The target is an IrrE N-terminal-like domain-containing protein from Gammaproteobacteria.

Target sequence: MRVLEAYETSVGYSWTLTSRLADMLEKSKLIYGERDKSFTVLGIEFEENGPQVWYPFSSEYIAIQLSNHSKDDMICGCYELAHESVHLLSPLGKRGANVLEEGLATKFAIDYVHQEFNHIQNVSVKSYQLAHDLVCELLKLDEFAIKKLRVDEPVISEFTPNLLLKHYPTLDVAVANELCNTFDRNAT

Starting minibinder sequence: MTEEEVKKMGREAAEELIKAKKEGKEEPKESPPLDRYYFSGKLTKEQREIMGKKFMEVVEELR

Folding the sequences together gives this model.
């Protein structure tokens, strides 16, 4: 399966990663709000150290790097791409996303591959699973919480516990605090 | 592929990007030239650097 180039099938042309990203951005716009269009998305590549977002030129230019495994695995590619696409909403220009942003990215990716492929994704890294579970506590209160919070603070990784609790006073204070911490992949 | 061919690819990618931005168009759903060559893994490191430099040069020129 060619992930970067469309090919003919019996029912038309296959999806490309570019067309998948466009679909993901439209879906995330509806539930999480407008992406920061001051950042220009240049495209998608495969990188040994992927999946991640990358700034190949200056901080206003962003690309998505997917793992080399995703070259041959459409579901893996879409899972990774959907995760990274959430980082396009409010890019930081550097590393340092908070727990909320990483958990949201994980939830969006799980939901995307389930909806598109009927695939149940296992989250193998405990830090991402915990981040996912924490963000779900917020989203149980309001599935559009991110979009509403972003009216007051456009940058997800700049959310504070006070902002969360102001809008969602029934959210557990410990959850609000954890969501706003800087994400550490290696946290146990 | 020659250095001039790589520079031409960089220029064309930059022109396509700036044209799309000026027309208020969403990112294309098709694989644009930048995706096919720059991100394809088919260029050497040196060729990719040359293409990227030309791309940025033309973007700044046309901005």
């Amino acid at each position: 399966m060619r992930v970067l180039e469309a090919y003919e099938t019996s029912v038309g042309y296959s999806w490309t990663l570019t067309s998948r990203l466009a679909d993901m951005l439209e879906k995330s716009k509806l539930i999480y709000g407008e992406r920061d269009k001051s950042f220009t998305v240049l495209g998608i590549e495969f990188e040994e150290n992927g999946p991640q977002v990358w700034y190949p030129f200056s901080s206003e230019y962003i690309a998505i790097q997917l793992s080399n495994h995703s070259k041959d695995d459409m579901i893996c590619g879409c899972y990774e791409l959907a995760h990274e696409s959430v980082h396009l909403l409010s890019p930081l220009g550097k590393r340092g996303a908070n727990v909320l942003e990483e958990g949201l990215a994980t939830k969006f990716a799980i939901d995307y591959v389930h909806q598109e492929f009927n695939h149940i994704q296992n989250v193998s890294v405990k830090s991402y699973q915990l981040a996912h579970d924490l963000v779900c506590e917020l989203l149980k209160l309001d599935e559009f919480a991110i979009k509403k919070l972003r009216v007051d603070e456009p940058v997800i990784s700049e959310f504070t516990p006070n902002l969360l609790l102001k809008h969602y006073p029934t959210l557990d204070v410990a959850v609000a605090n954890e969501l706003c911490n800087t994400f550490d992949r290696n946290a146990t | 592929m020659t250095e001039e061919e790589v520079k031409k690819m960089g220029r064309e990618a930059a022109e396509e990007l700036i044209k799309a931005k000026k027309e208020g168009k969403e990112e294309p759903k098709e694989s644009p030239p930048l995706d096919r060559y720059y991100f394809s893994g088919k260029l050497t490191k040196e060729q990719r650097e040359i293409m990227g430099k030309k791309f940025m040069e033309v973007v700044e020129e046309l901005r």

Every structure and every effect on binding here is a computed prediction, not a measurement.

How would binding shift if the binder took on E30→I and S40→W?

Prediction: It would likely weaken. The binder's loop residue E30 only grazes target T18, and S40 in helix 2 has no stable contact. Both edits replace polar side chains with hydrophobic ones, but the variant cannot be placed reliably, leaving the cause unclear. The starting design remains the running best.

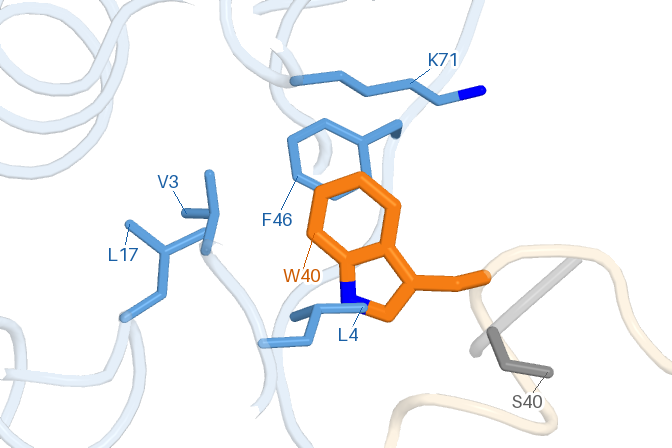
S40→W overlaid on the earlier pose near target V3, L4 and F46, with the old side chain gray, the new one orange and target residues blue. These views use one predicted model apiece and draw its polar contacts as dashes; the discussion ignores those that don't recur across predictions.

Were the binder to carry E30→P and D35→N, how would it fare against the running best?

Prediction: Likely better, and both edits carry forward. The binder's P30 still grazes target T18, while N35 in helix 2 gives up the hydrogen bond that D35 makes to it. The contacts do not explain the gain, though proline may stiffen the loop.

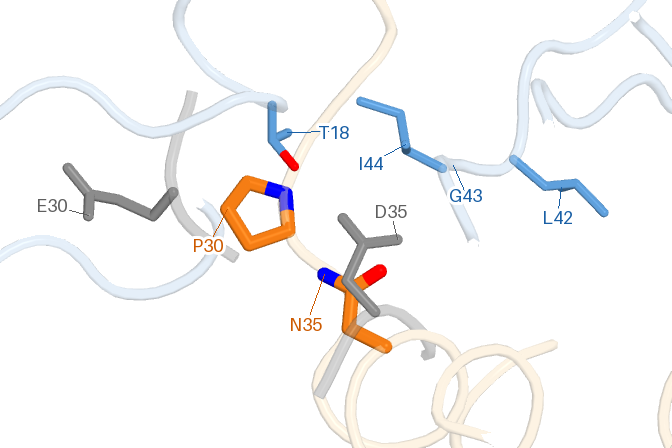
D35→N and E30→P with target T18, L42, G43 and I44.

How do P28→F and F55→K rate as modifications to the binder?

Prediction: Very harmful, most likely. The binder's loop residue P28 rests against target L21 and L25, and its F55 in helix 3 against target F57 and Y61. No dependable pose emerges after the edits. A large ring may crowd the leucines, or a charged lysine may suit the aromatic patch poorly.

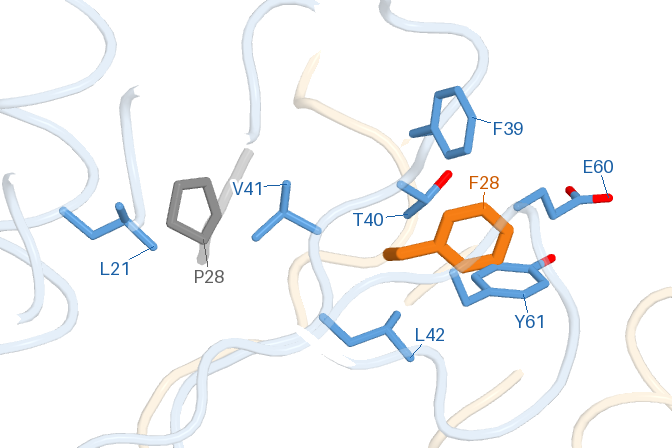
P28→F overlaid on the earlier pose, with target L21, T40, V41 and L42.

Which way does affinity move with E26→D, P30→A, R48→W and V59→N?

Prediction: Sharply downward, with the binder's placement uncertain. Its E26, P30 and V59 only brush the target, whereas R48 in helix 3 forms a salt bridge with target E45. Tryptophan cannot supply that charge, making it a plausible culprit, though no edit is isolated.

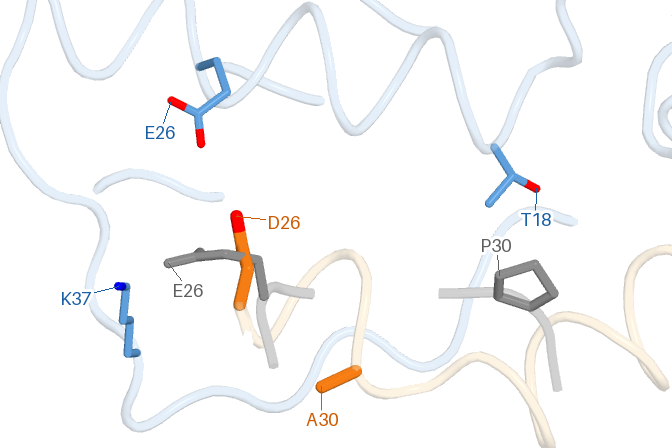
E26→D and P30→A with target T18, E26 and K37.

Are K21→S, K29→H, Y38→F and F39→Y bad news for binding?

Prediction: Yes, probably very bad news. In the running best, K21 hydrogen-bonds to target T40, K29 has no stable partner, Y38 leans on target F57, and F39 nestles among target L42, G43, I44, E45 and A63. The variant has no reliable pose. Serine may be too short, or the hydroxyl added at 39 may be hard to bury.

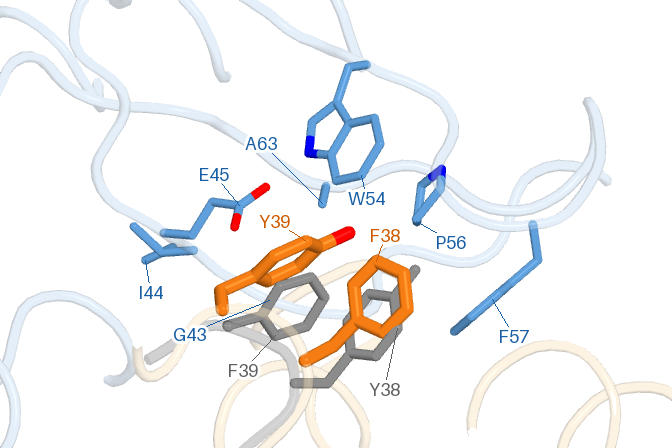
F39→Y and Y38→F overlaid on the earlier pose, with target G43, I44, E45, F57 and A63.

What, in brief, is the binding consequence of G10→A and R48→K?

Prediction: Reduced binding is expected, and the pose is unresolved. The binder's G10 in helix 1 has no lasting target contact, while R48 pairs with target E45. Lysine keeps the charge but may not reproduce arginine's reach and hydrogen bonding. Alternatively, alanine may disturb the binder's own packing.

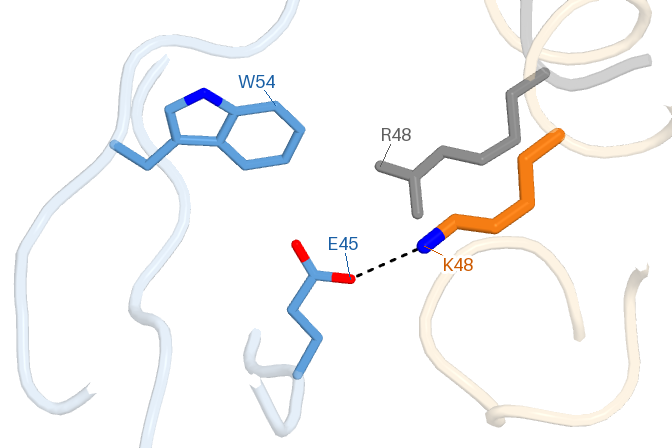
R48→K with target E45 and W54.

How would binding shift if the binder took on K25→L and K29→Y?

Prediction: It would probably strengthen, and this becomes the running best. Neither loop lysine holds the target, nor does the new leucine, but Y29 lightly touches target V41 and L42. Binder P28 also gains packing against target T18, and binder L34 against target F57, so the benefit may come from a better-seated loop.

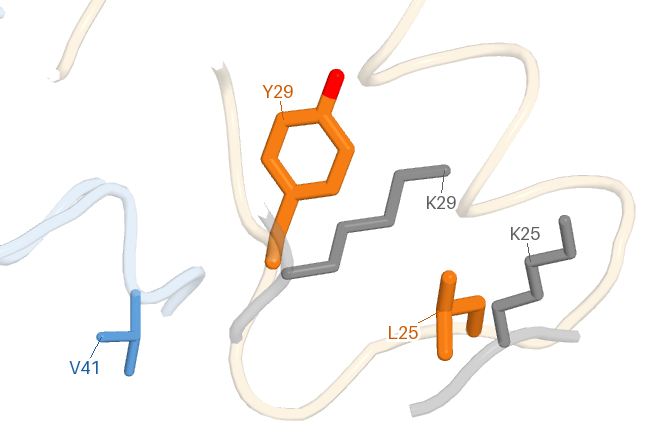
K29→Y and K25→L with target V41.

Were the binder to carry L34→F and V59→W, how would it fare against the running best?

Prediction: Likely far worse. In helix 2, F34 keeps the leucine's partners, target L42 and F57. In helix 3, W59 turns a glancing contact with target Y61 into a hydrogen bond, but Y61 loses its packing with binder L17 and its hydrogen bond with binder R63. The bulky tryptophan may displace more than it adds.

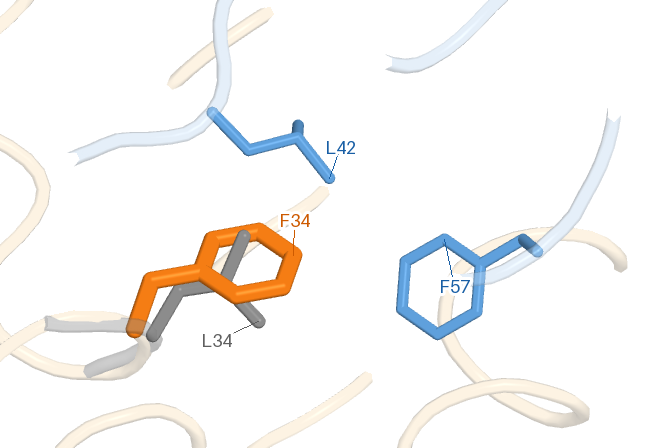
L34→F with target L42 and F57.

How do N35→S and F55→R rate as modifications to the binder?

Prediction: Very harmful, most likely. In the running best, N35 lies against target V3 and L4, and F55 against target F57 and Y61. The variant's contacts cannot be trusted. As with the earlier lysine, a charge at 55 may be a poor substitute for ring packing, although shortening residue 35 could also matter.

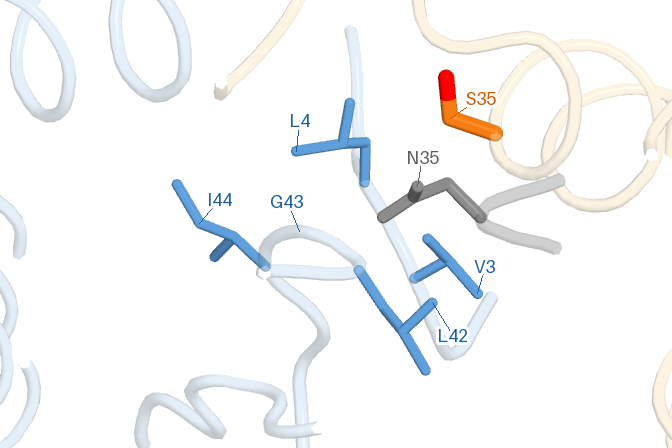
N35→S with target V3, L4, L42, G43 and I44.

Which way does affinity move with K21→S, E26→N, P28→I and F39→M?

Prediction: Steeply downward, leaving no convincing pose. Binder E26 merely skims target K37, but the other edits alter firmer contacts: K21's hydrogen bond to target T40, P28's fit against target T18, L21 and A22, and F39's seat around target G43. Flexible methionine may fill that seat less well than a flat ring, but the blame cannot be assigned.

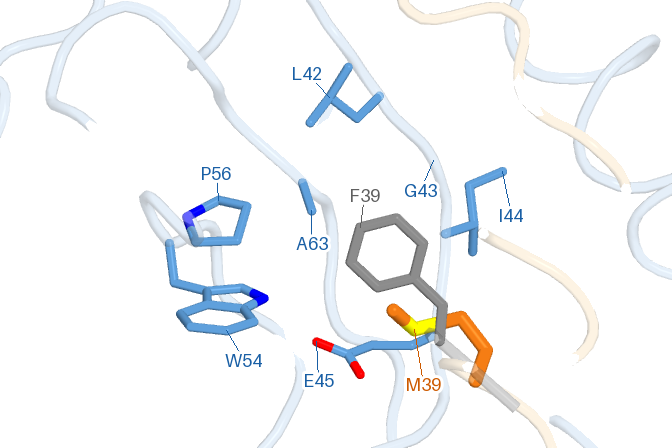
F39→M overlaid on the earlier pose, with target L42, G43, I44, E45 and A63.

Are S31→K, P32→E, L34→F and M51→F bad news for binding?

Prediction: No, probably good news, and all four are kept. Unlike the serine it replaces, the binder's loop residue K31 hydrogen-bonds to the backbone of target V41 and lies along target L42, a job suited to lysine's long stem and amine tip. F34 still meets target L42 and F57, while binder positions 32 and 51 make no stable contact before or after.

Elsewhere, binder P28 and P30 gain packing against target L25 and T18 respectively, and binder L17 leaves target Y61. No edit earns sole credit, but the presence of F34 here suggests that W59 was the trouble in their shared step.

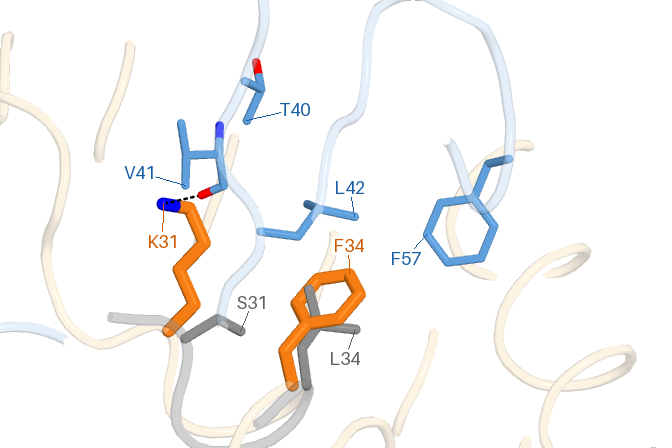
L34→F and S31→K with target T40, V41, L42 and F57.

What, in brief, is the binding consequence of K21→L, E26→D, Y38→F and R48→K?

Prediction: Greatly reduced binding is expected, with no settled placement. Leucine cannot make K21's hydrogen bond to target T40. The other edits look conservative, yet shorter side chains could strain the salt bridges from E26 to target K37 and from R48 to target E45, and Y38 loses its hydroxyl beside target P56 and F57.

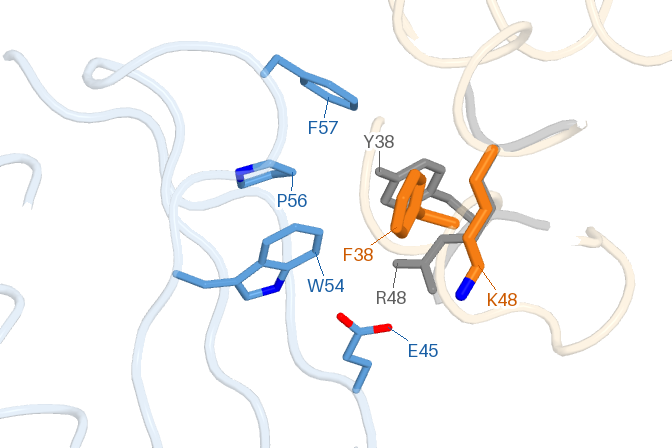
Y38→F and R48→K overlaid on the earlier pose, with target E45, W54, P56 and F57.

How would binding shift if the binder took on E27→L and Y38→L?

Prediction: It would likely weaken a great deal. The binder's loop residue E27 forms a salt bridge with target R35, rests on target T40 and V41, and hydrogen-bonds to the V41 backbone. L27 offers only packing, against target L21 and V41, while L38 keeps target F57 but loses P56.

The binder shifts, and its P28 leaves target L21, A22 and L25. A new salt bridge from binder E26 to target R35 and hydrogen bonds from binder N35 to target T18 and I44 apparently fail to compensate.

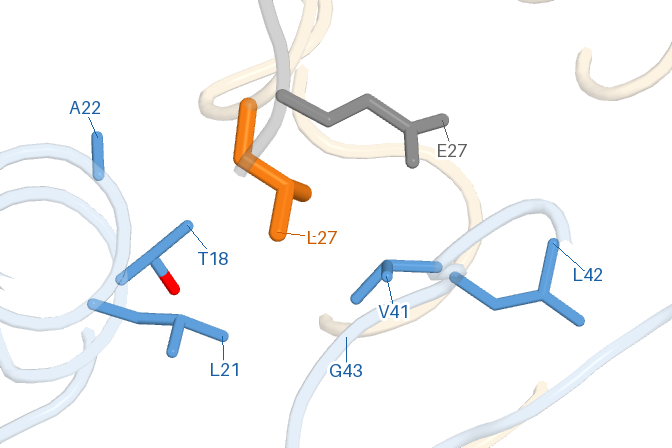
E27→L with the old binder overlaid on the new pose, near target T18, L21, A22 and V41.

Were the binder to carry K21→H and R48→F, how would it fare against the running best?

Prediction: Likely far worse, and how it would sit is unclear. Phenylalanine cannot replace R48's salt bridge to target E45, and histidine may not reach target T40 from helix 1 as K21 does. Either could account for the drop.

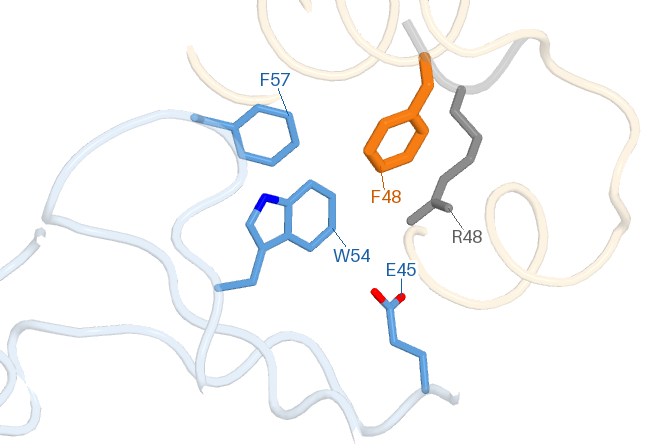
R48→F with target E45, W54 and F57.

How do K21→S and F55→I rate as modifications to the binder?

Prediction: Very harmful, most likely. The variant yields no trustworthy pose. Isoleucine is hydrophobic but lacks the flat face that F55 presents to target F57 and Y61, so shape may matter here. However, serine also puts the hydrogen bond to target T40 at risk.

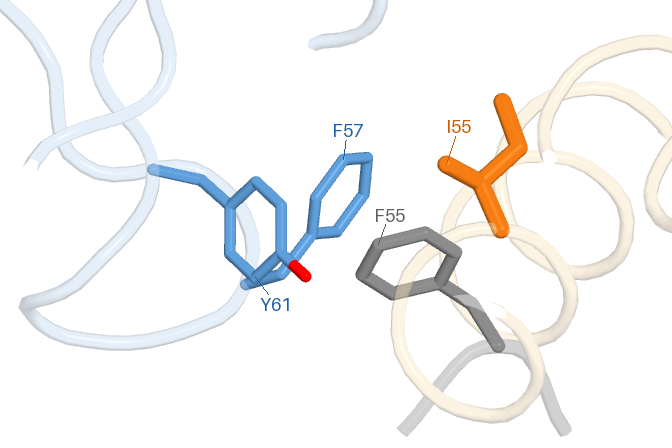
F55→I with target F57 and Y61.

Which way does affinity move with M9→V and M56→V?

Prediction: Upward, so both edits carry forward. Binder position 9 in helix 1 has no stable target contact either way. In helix 3, V56 keeps the methionine's contact with target F57 but loses Y61. The salt bridge from binder E26 to target K37 also goes, and binder E60 approaches the like-charged target E60. These contacts do not explain the improvement.

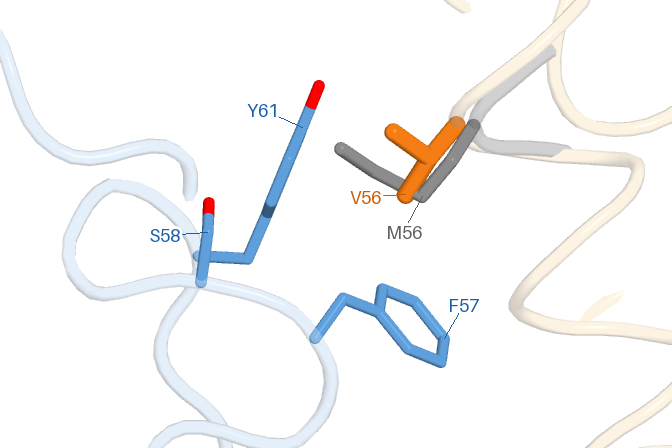
M56→V with target F57, S58 and Y61.

Are G41→R and F55→L bad news for binding?

Prediction: Yes, probably bad news. The binder's new loop residue R41 only brushes target F46 and E47, where glycine has no stable contact. L55 keeps target F57 and Y61 but loses L42, perhaps because it is smaller than the ring. Binder L17 and E27 lose packing against target T40, and E27's salt bridge with target R35 becomes simple packing. Renewed contacts from binder E26 to target K37 and binder P28 to target T18 seem insufficient.

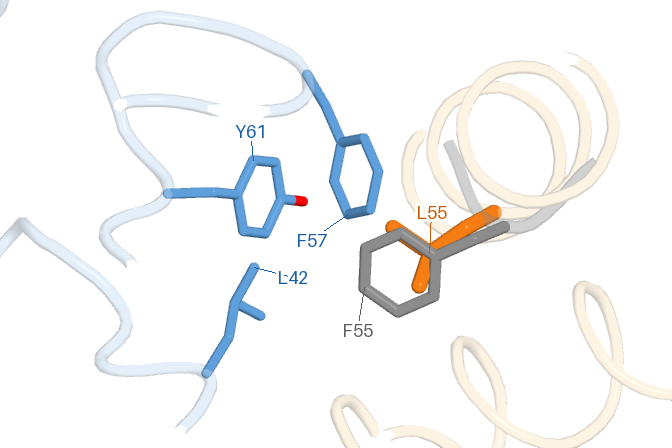
F55→L with target L42, F57 and Y61.

The best design overall carries M9→V, K25→L, K29→Y, E30→P, S31→K, P32→E, L34→F, D35→N, M51→F and M56→V, and is predicted to bind far better than the start, with a confidently modelled interface.

Final sequence: MTEEEVKKVGREAAEELIKAKKEGLEEPYPKEPFNRYYFSGKLTKEQREIFGKKFVEVVEELR

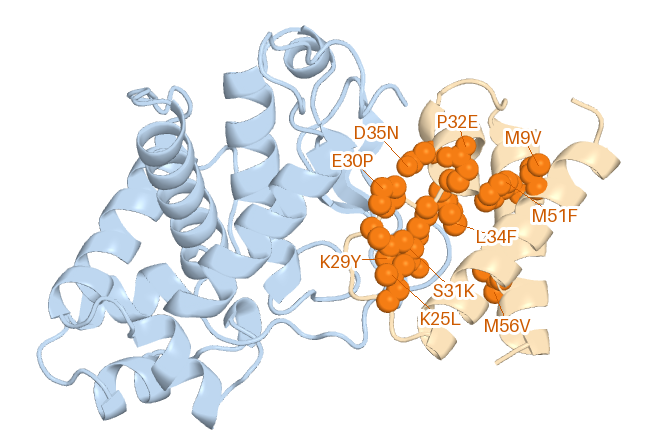
The whole final complex, with the target pale blue, the binder pale orange and side chains that differ from the start as orange spheres.

Against this target, the predictions favor an aromatic core. Binder F34, Y38 and F55, helped by V56, cover the patch formed by target L42, P56, F57 and Y61, while binder F39 sits on the target strands around G43 and A63. In the loop, they favor prolines at 28 and 30 against the target helix from T18 to L25, and a lysine at 31 reaching the backbone of target V41. Long polar side chains complete the interface: binder K21 to target T40, with binder L17 packed alongside, and salt bridges from binder E27, R48 and R63 to target R35, E45 and E60 respectively.

The predictions disfavor variants that put a charged or aliphatic residue at 55, place tryptophan at 59, or replace binder K21, E27, P28, Y38, F39 or R48, even with close relatives where those are tried. Because every step combines edits, these preferences are inferences, and some gains have no clear explanation at the interface.